Q: The target is a muconolactone Delta-isomerase family protein from Actinomycetes: MRIQIDTGDLQAAAVDALRAEEAVRARALAESGVLRRLWRIPGQWANWGLWMAYDEAELQAVLDSLPLRPYMHIDINALDSHPNDPETPGQKAKNMRGSVA

The starting antibody Fv, numbered sequentially along each chain, is: VH: QVQLVQSGAEVKKPGSSVKVSCKASGYNFRFHIYNWVRQAPGQGLEWMGEIFPFIDFVYYNEKFKAKATITADKSTSTAYMELSSLRSEDTAVYYCARGFSSHNPEHGYWGQGTTVTVSS VL: DIQMTQSPSSLSASVGDRVTITCRASQDISNFLNWYQQKPGKAPKLLIYYASKLASGVPSRFSGSGSGTDFTFTISSLQPEDIATYFCQQLLIPSFTFGGGTKVEIK

Here is the predicted structure of the unmutated complex.
């Protein structure tokens, strides 16, 4: 998912308040396992994120809960597991050699 | 049809506690934010806090953080608010409402209100 | 917290009159403002969202305008069933503050 934020003419104090509330919500989303990864896009107020949801309705419910939602331009790309993903649990297990302390 | 049905009126003594319930029906309970709002007699409305059951997220108005505990039970589609150490100034109608977060017309769903009266 | 100053606190008007209520936010809230109607003993009912959009099933005599810090709610032709208290609410950030309310009565 790619999110770009544009607060328009909103005053700096209101922007700061929204960002503080957004950080609280993002931490809760990370703890819940819904927000897996988040990367800043250099040079703009935007990010790429890896989000986990059962379906689009769940994802939409979470997005609608975000303090900065009104200022977000969102591009969603559905992803499936890939057998060559280095982070695939079975792949990690297959590639493990015995670990020694 | 979306409905929020709250528990009945309560009369309590100072120092006790009360737990108000808000049962949701007609939709998927865990995917919405539920808010608690109080209205003291002859007074305006005050937002007390919110819960997002899907991620077990609770956020309180700082004024009520020591007074209220907001929880939800996903298996019964019910949100709760417990008020502790009741005082006479806690006498009010307490509403639950859905969708108070910032940008969604769904925030038009309110429970019928629960009157809590604190008297000796 | 964002304070909401609503005026007047009460008004009295005749059936058919144009009624205007204002809210002012202590800081820019863009268009994140709702208007509610509350009749005695009832929960608030949403009338206007995003400052100017009419909620489903709400009569067209109700309207809202404004952005930023100054907002106006209008009843174009007051009806007997419009006797109620009206509240604004900012929805930008917690504590999602309500205005103090305006009690509307018929002369």
């Amino acid at each position: 998912m790619r999110i770009q934020i544009d607060t328009g003419d909103l005053q700096a104090a209101a922007v700061d308040a929204l960002r503080a509330e957004e950080a609280v919500r993002a931490r809760a989303l990370a703890e819940s396992g819904v927000l897996r990864r988040l990367w800043r896009i250099p040079g703009q107020w935007a990010n790429w994120g890896l989000w986990m949801a059962y379906d689009e309705a769940e994802l939409q419910a979470v997005l609608d809960s975000l303090p900065l939602r009104p200022y977000m331009h969102i591009d969603i790309n559905a992803l499936d597991s890939h057998p060559n993903d280095p982070e695939t649990p079975g792949q990690k297990a297959k590639n493990m050699r015995g670990s020694v302390a | 049809q979306v409905q929020l049905v709250q528990s009945g009126a309560e009369v309590k003594k100072p120092g006790s506690s009360v737990k108000v319930s808000c049962k949701a029906s007609g939709y998927n309970f865990r995917f919405h934010i539920y808010n608690w709002v109080r209205q003291a007699p002859g007074q305006g409305l005050e937002w007390m806090g919110e819960i997002f059951p899907f991620i077990d997220f609770v956020y309180y108005n700082e004024k009520f953080k020591a007074k209220a505990t907001i929880t939800a039970d996903k298996s019964t589609s019910t949100a709760y608010m417990e008020l502790s150490s009741l005082r006479s100034e806690d006498t009010a109608v307490y509403y639950c409402a859905r969708g108070f977060s910032s940008h969604n017309p769904e925030h038009g769903y309110w429970g019928q209100g629960t009157t809590v009266t604190v008297s000796s | 917290d964002i304070q909401m100053t609503q005026s007047p606190s009460s008004l009295s008007a005749s059936v058919g009159d144009r009624v205007t209520i204002t809210c002012r936010a202590s800081q820019d809230i863009s268009n994140f403002l709702n208007w509610y109607q509350q009749k005695p003993g009832k929960a608030p009912k949403l009338l206007i969202y995003y400052a100017s959009k009419l909620a489903s099933g709400v009569p067209s005599r109700f309207s809202g305008s404004g952005s930023g810090t100054d907002f106006t709610f209008t009843i174009s032709s007051l009806q007997p069933e419009d006797i109620a208290t009206y509240f604004c609410q900012q929805l930008l950030i917690p504590s999602f503050t309500f205005g103090g309310g305006t009690k509307v009565e018929i002369k």

A: All structures and effects on binding here are computed estimates, untested by experiment.

Q: VL Pro94 rests against target Glu21. Does P94N give better affinity than the starting design has?

A: Yes, better predicted affinity, so P94N is kept. Asn94 still touches Glu21 and adds a hydrogen bond involving the backbone, plausibly because asparagine has the backbone NH that proline lacks.

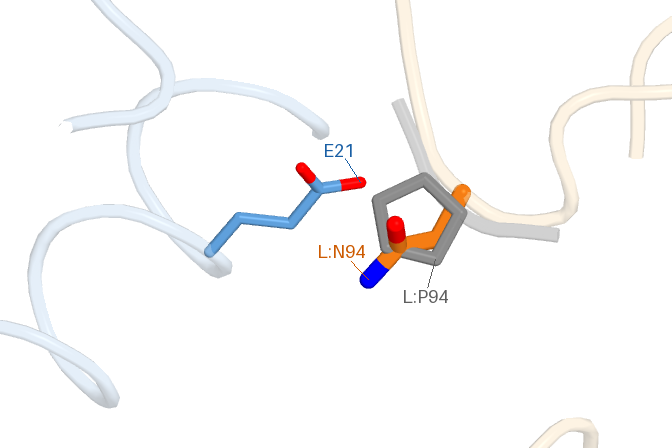
VL P94N beside target Glu21, with the old side chain gray, the new one orange and the target blue. Each close-up shows one of several predicted models, with close polar atoms joined by dashes; some don't hold up in repeat predictions, and the text doesn't count them.

Q: VL Gln27 grazes target Ala13 and Ala14, while VL Ile93 packs against target Ala17, Leu18 and Glu21. Is binding gained or reduced with Q27L plus I93P?

A: Greatly reduced, by prediction. Leu27 finds no lasting contact, Pro93 meets target Leu18 and Pro67, and VL Asn94 loses its hydrogen bond. Proline may distort CDR-L3, though neither mutation is tried alone.

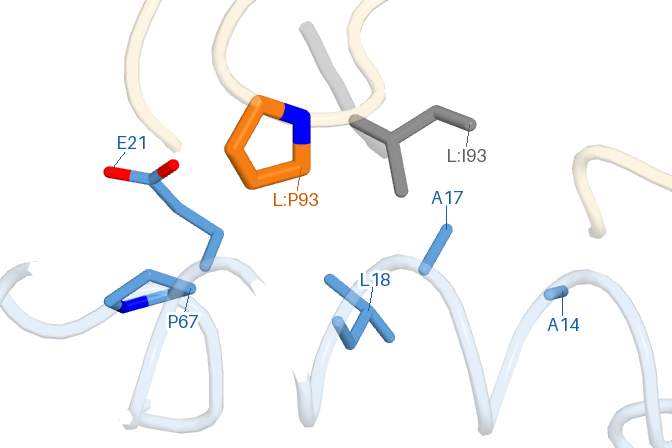
VL I93P with target Ala17, Leu18, Glu21 and Pro67.

Q: VL Leu92 touches target Leu10. Does L92V leave the target bound more firmly?

A: No, far less firmly in the prediction, with no reliable placement of the antibody. Valine may be too short to reach this hydrophobic patch.

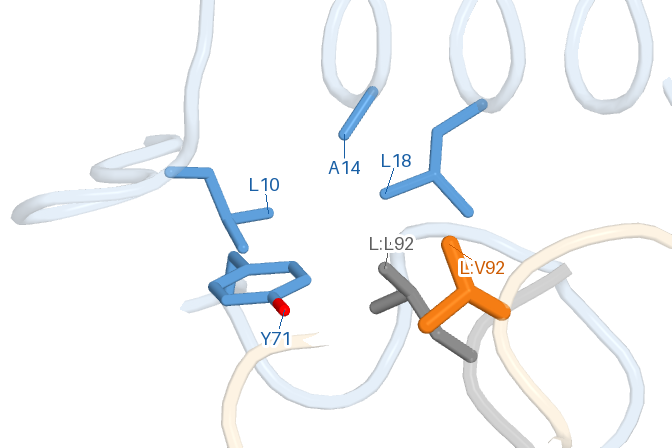
VL L92V with target Leu10, Ala14, Leu18 and Tyr71.

Q: VH Ile33 sits against target Ser65, and VH Phe54 against target Glu58 and Val62. Good or bad for binding: I33P with F54Y?

A: Predicted to be very bad, and the binding arrangement becomes uncertain. Proline could strain the backbone, or tyrosine's hydroxyl could crowd the interface; their effects can't be separated.

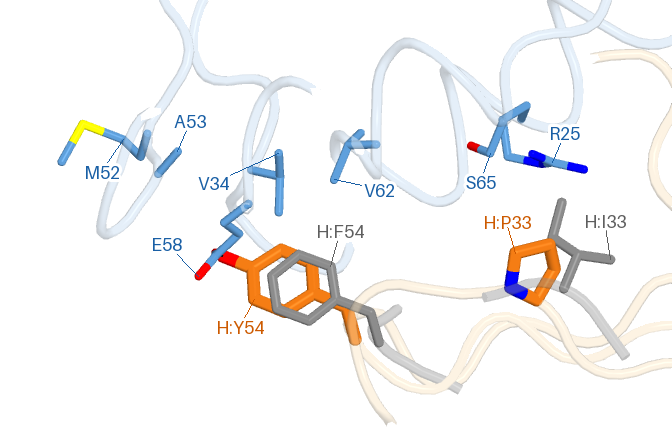
VH I33P and F54Y with target Glu58, Val62 and Ser65.

Q: VH Ile55, in CDR-H2, lies against target Ala28, Leu29 and Ser32. Which direction does affinity move with I55F?

A: Sharply downward, as modeled, and no dependable complex emerges. A broad ring may not fit where the compact isoleucine does.

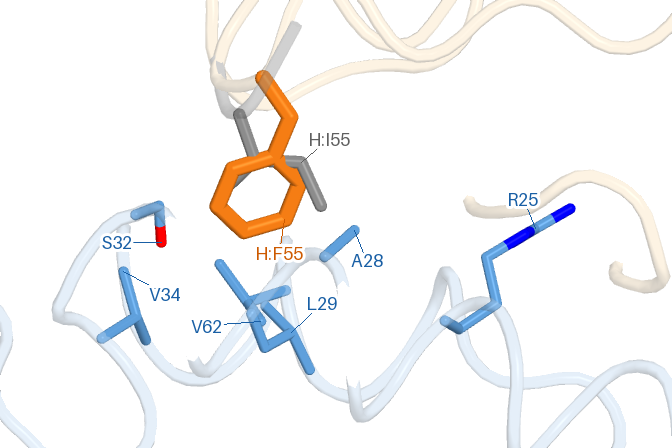
VH I55F with target Ala28, Leu29 and Ser32.

Q: VH His103 contacts target Asp64 and Arg69, hydrogen bonding to Asp64. VL Ile93 touches target Ala17, Leu18 and Glu21. Explain what H103Y with I93L does to binding.

A: The pair enhances predicted binding, and both carry forward. Tyr103 packs against target Asp64, Arg69 and Pro70, and hydrogen bonds to Arg69 instead. Leu93 keeps isoleucine's partners. The larger ring may cover this surface better, but either mutation could be responsible.

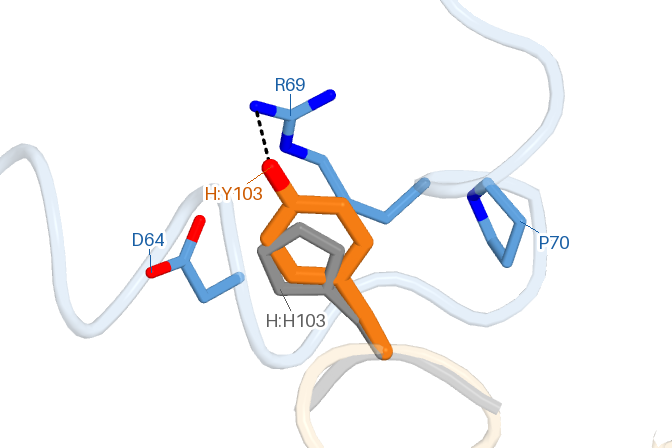
VH H103Y with target Asp64, Arg69 and Pro70.

Q: VH Phe54 now touches target Val34, Glu58 and Val62. Does F54L give better affinity than the best design so far?

A: Yes, better computed affinity, and it is retained. Leu54 gives up Val34, but VH Phe31 gains target Ala57 and VH Phe52 gains target Ser65. A smaller hydrophobic residue may let its neighbors settle closer.

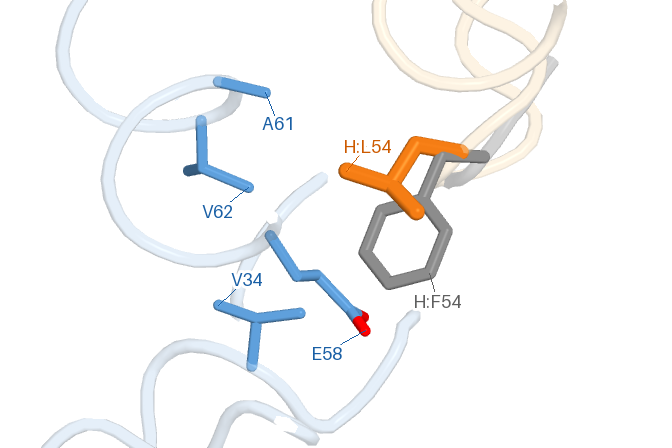
VH F54L with target Val34, Glu58 and Val62.

Q: VH Ser102, in CDR-H3, just brushes target Pro67 and Pro70. Is binding gained or reduced with S102R?

A: Neither; predicted binding is about the same, so serine stays. Arg102 reaches target Leu18 and both prolines and forms a salt bridge with Glu21. However, VH Ile33, VH Tyr103 and VL Leu93 each lose a contact, which may cancel the benefit.

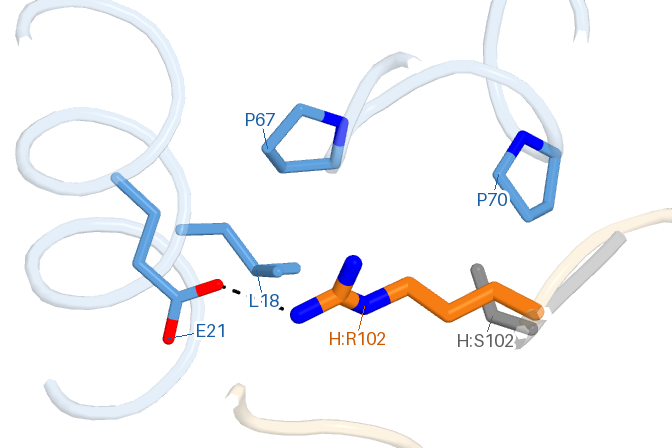
VH S102R with target Leu18, Glu21, Pro67 and Pro70.

Q: VH Phe52 presses on target Val62 and Ser65. Is the target held more firmly with F52R?

A: No, it is expected to be held much less firmly, and the modeled placement is unreliable. Burying a charge against valine, near the target's positive Arg25, is probably costly.

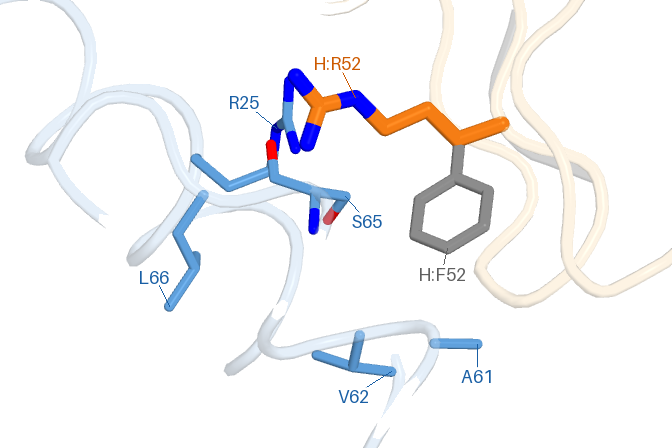
VH F52R overlaid on the earlier design's pose, with target Arg25, Val62 and Ser65.

Q: VH Ile55 currently contacts target Leu29 and Ser32. Good or bad for binding: I55N?

A: Very bad in the prediction, with no trustworthy bound arrangement. Asparagine is similar in size but polar, so it likely pairs poorly with Leu29.

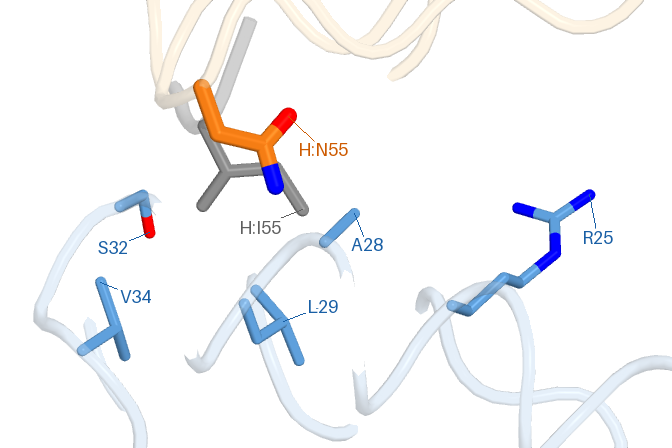
VH I55N with target Ala28, Leu29 and Ser32.

Q: With that same isoleucine against target Leu29 and Ser32, which way does affinity move with VH I55M?

A: Predicted affinity falls steeply. Met55 turns to target Val34 and Val62, while VH Phe57 trades target Val24 and Arg25 for Leu29. Taken with the phenylalanine and asparagine results, this suggests the site needs isoleucine's branched shape as well as its hydrophobicity.

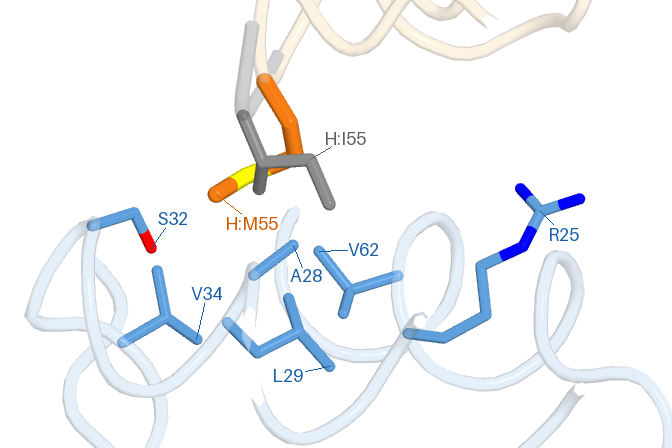
VH I55M with target Leu29, Ser32, Val34 and Val62.

Q: VH Phe57 lies across target Val24, Arg25 and Ala28. Explain what F57L does to binding.

A: It severely impairs modeled binding. Leu57 retains only Arg25, and VL Leu92 loses target Leu10. Spanning this face of the helix seems to take a broad, flat ring.

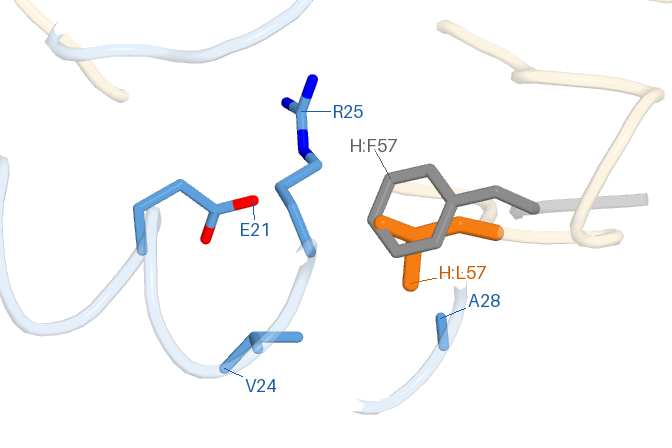
VH F57L with target Val24, Arg25 and Ala28.

Q: VH Ile33 touches target Ser65. Does I33A improve affinity over the best design so far?

A: No, predicted affinity is much poorer. Ala33 has no stable contact, the salt bridge from VH Glu50 to target Arg25 disappears, and VH Phe52 leaves target Val62. Isoleucine's bulk may hold these neighbors in position.

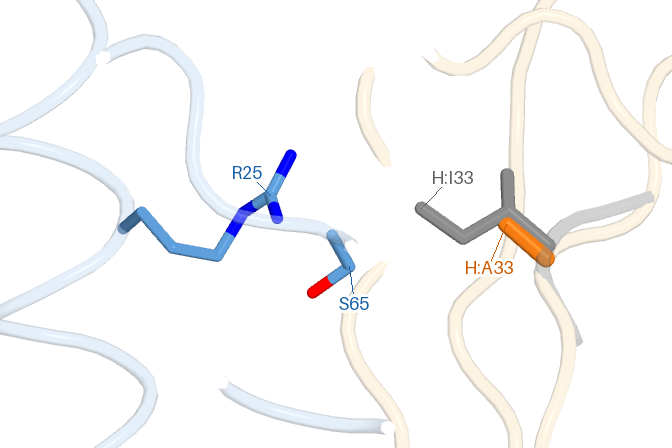
VH I33A with target Arg25 and Ser65.

Q: VH Leu54 contacts target Glu58 and Val62. VH Tyr103 contacts target Asp64, Arg69 and Pro70, with a hydrogen bond to Arg69. Is binding gained or reduced with L54F plus Y103R?

A: Computed binding is heavily reduced. Phe54 keeps leucine's partners, but Arg103 loses Pro70 and the hydrogen bond, and may be repelled by Arg69. L54F also undoes an earlier gain, so both mutations could contribute.

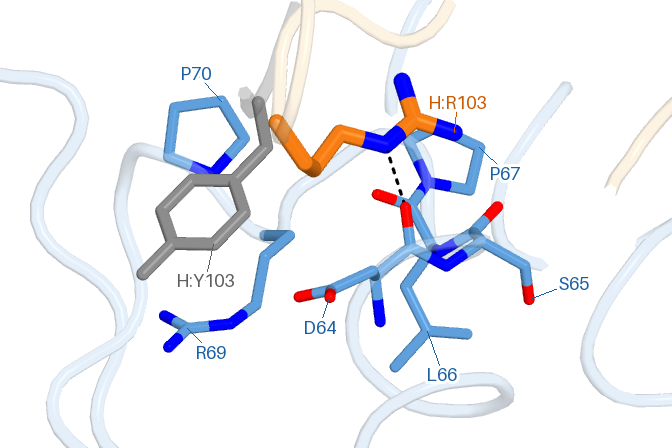
VH Y103R with target Asp64, Arg69 and Pro70.

Q: Back at VH Phe57, over target Val24, Arg25 and Ala28, does F57W bind the target more firmly?

A: No, about as firmly by prediction, so phenylalanine remains. Trp57 covers the same residues, which suggests that an aromatic face matters here and extra size adds little.

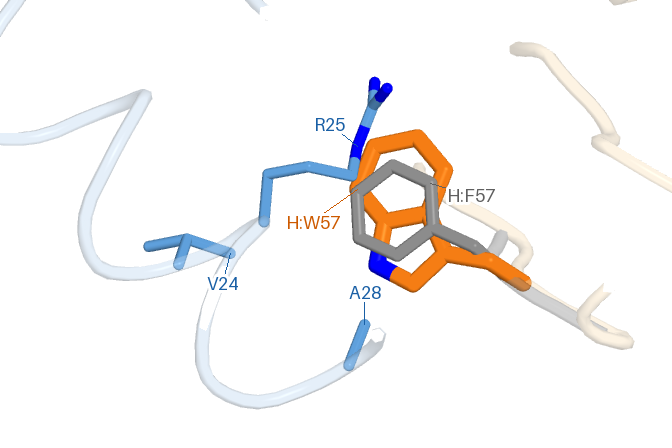
VH F57W with target Val24, Arg25 and Ala28.

Q: VH Phe52 meets target Val62 and Ser65, and VL Leu93 meets target Ala17, Leu18 and Glu21. Good or bad for binding: F52N with L93Q?

A: Bad, as predicted. Asn52 only skims Ser65, Gln93 loses Leu18, and VH Tyr103 loses its hydrogen bond. VH Tyr59 gains one to target Glu21, apparently too little to offset the lost hydrophobic packing. Neither mutation can be singled out.

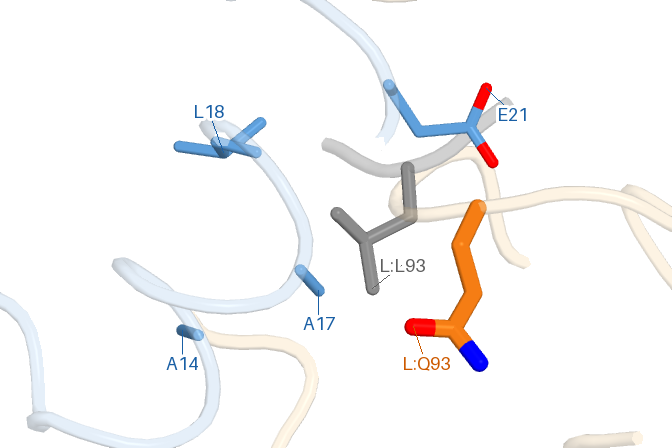
VL L93Q with target Ala17, Leu18 and Glu21.

Q: VH Phe31, in CDR-H1, touches target Ala57, Glu58 and Ala61. Which direction does affinity move with F31L?

A: Upward in the prediction, so it is kept. Leu31 holds Glu58 and Ala61, VH Phe52 gains Ala61, and VL Asp28 hydrogen bonds to the backbone of target Gln11. Leucine may sit more easily on this helix, but VH Ile33 and VL Leu92 each lose a contact, so the contacts don't fully explain the gain.

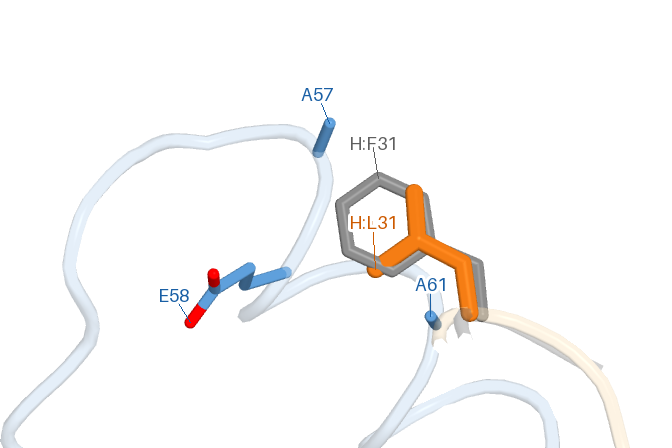
VH F31L with target Ala57, Glu58 and Ala61.

Q: Which design is best overall?

A: The one combining VH F31L, F54L and H103Y with VL I93L and P94N. It is predicted to bind far better than the start, with a confidently modeled interface: VH: QVQLVQSGAEVKKPGSSVKVSCKASGYNFRLHIYNWVRQAPGQGLEWMGEIFPLIDFVYYNEKFKAKATITADKSTSTAYMELSSLRSEDTAVYYCARGFSSYNPEHGYWGQGTTVTVSS VL: DIQMTQSPSSLSASVGDRVTITCRASQDISNFLNWYQQKPGKAPKLLIYYASKLASGVPSRFSGSGSGTDFTFTISSLQPEDIATYFCQQLLLNSFTFGGGTKVEIK

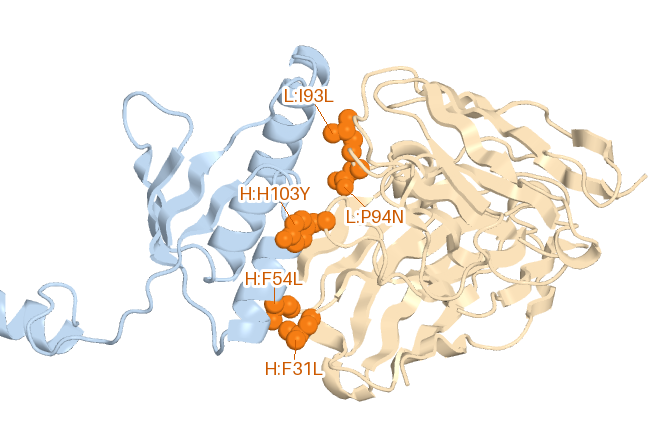
The final complex, with the target pale blue, the antibody pale orange and side chains that differ from the start as orange spheres.

Q: What does this target want from a binder?

A: The predictions favor closely fitted hydrophobic side chains on its helices. On VH, that means Ile55 against target Leu29 and Ser32, an aromatic at 57 over target Val24, Arg25 and Ala28, and Phe52 against target Ala61, Val62 and Ser65. Leucine does better than phenylalanine at VH 31 and 54, near target Glu58, and VH Ile33 appears to support its neighbors. On VL, Leu92 and Leu93 cover target Leu18.

Polar contacts complete the modeled interface: salt bridges from VH Arg30 to target Glu58 and VH Glu50 to target Arg25, and hydrogen bonds from VH Tyr103 to target Arg69, VL Asn94 to target Glu21 and VL Asp28 to target Gln11.

The predictions argue against shrinking VH 33, VH 57 or VL 92, replacing VH Ile55, or putting a charge at VH 52. Proline at VH 33 or VL 93, arginine at VH 103, and polar amides at VH 52 or VL 93 also look unfavorable, though each appears only alongside another mutation.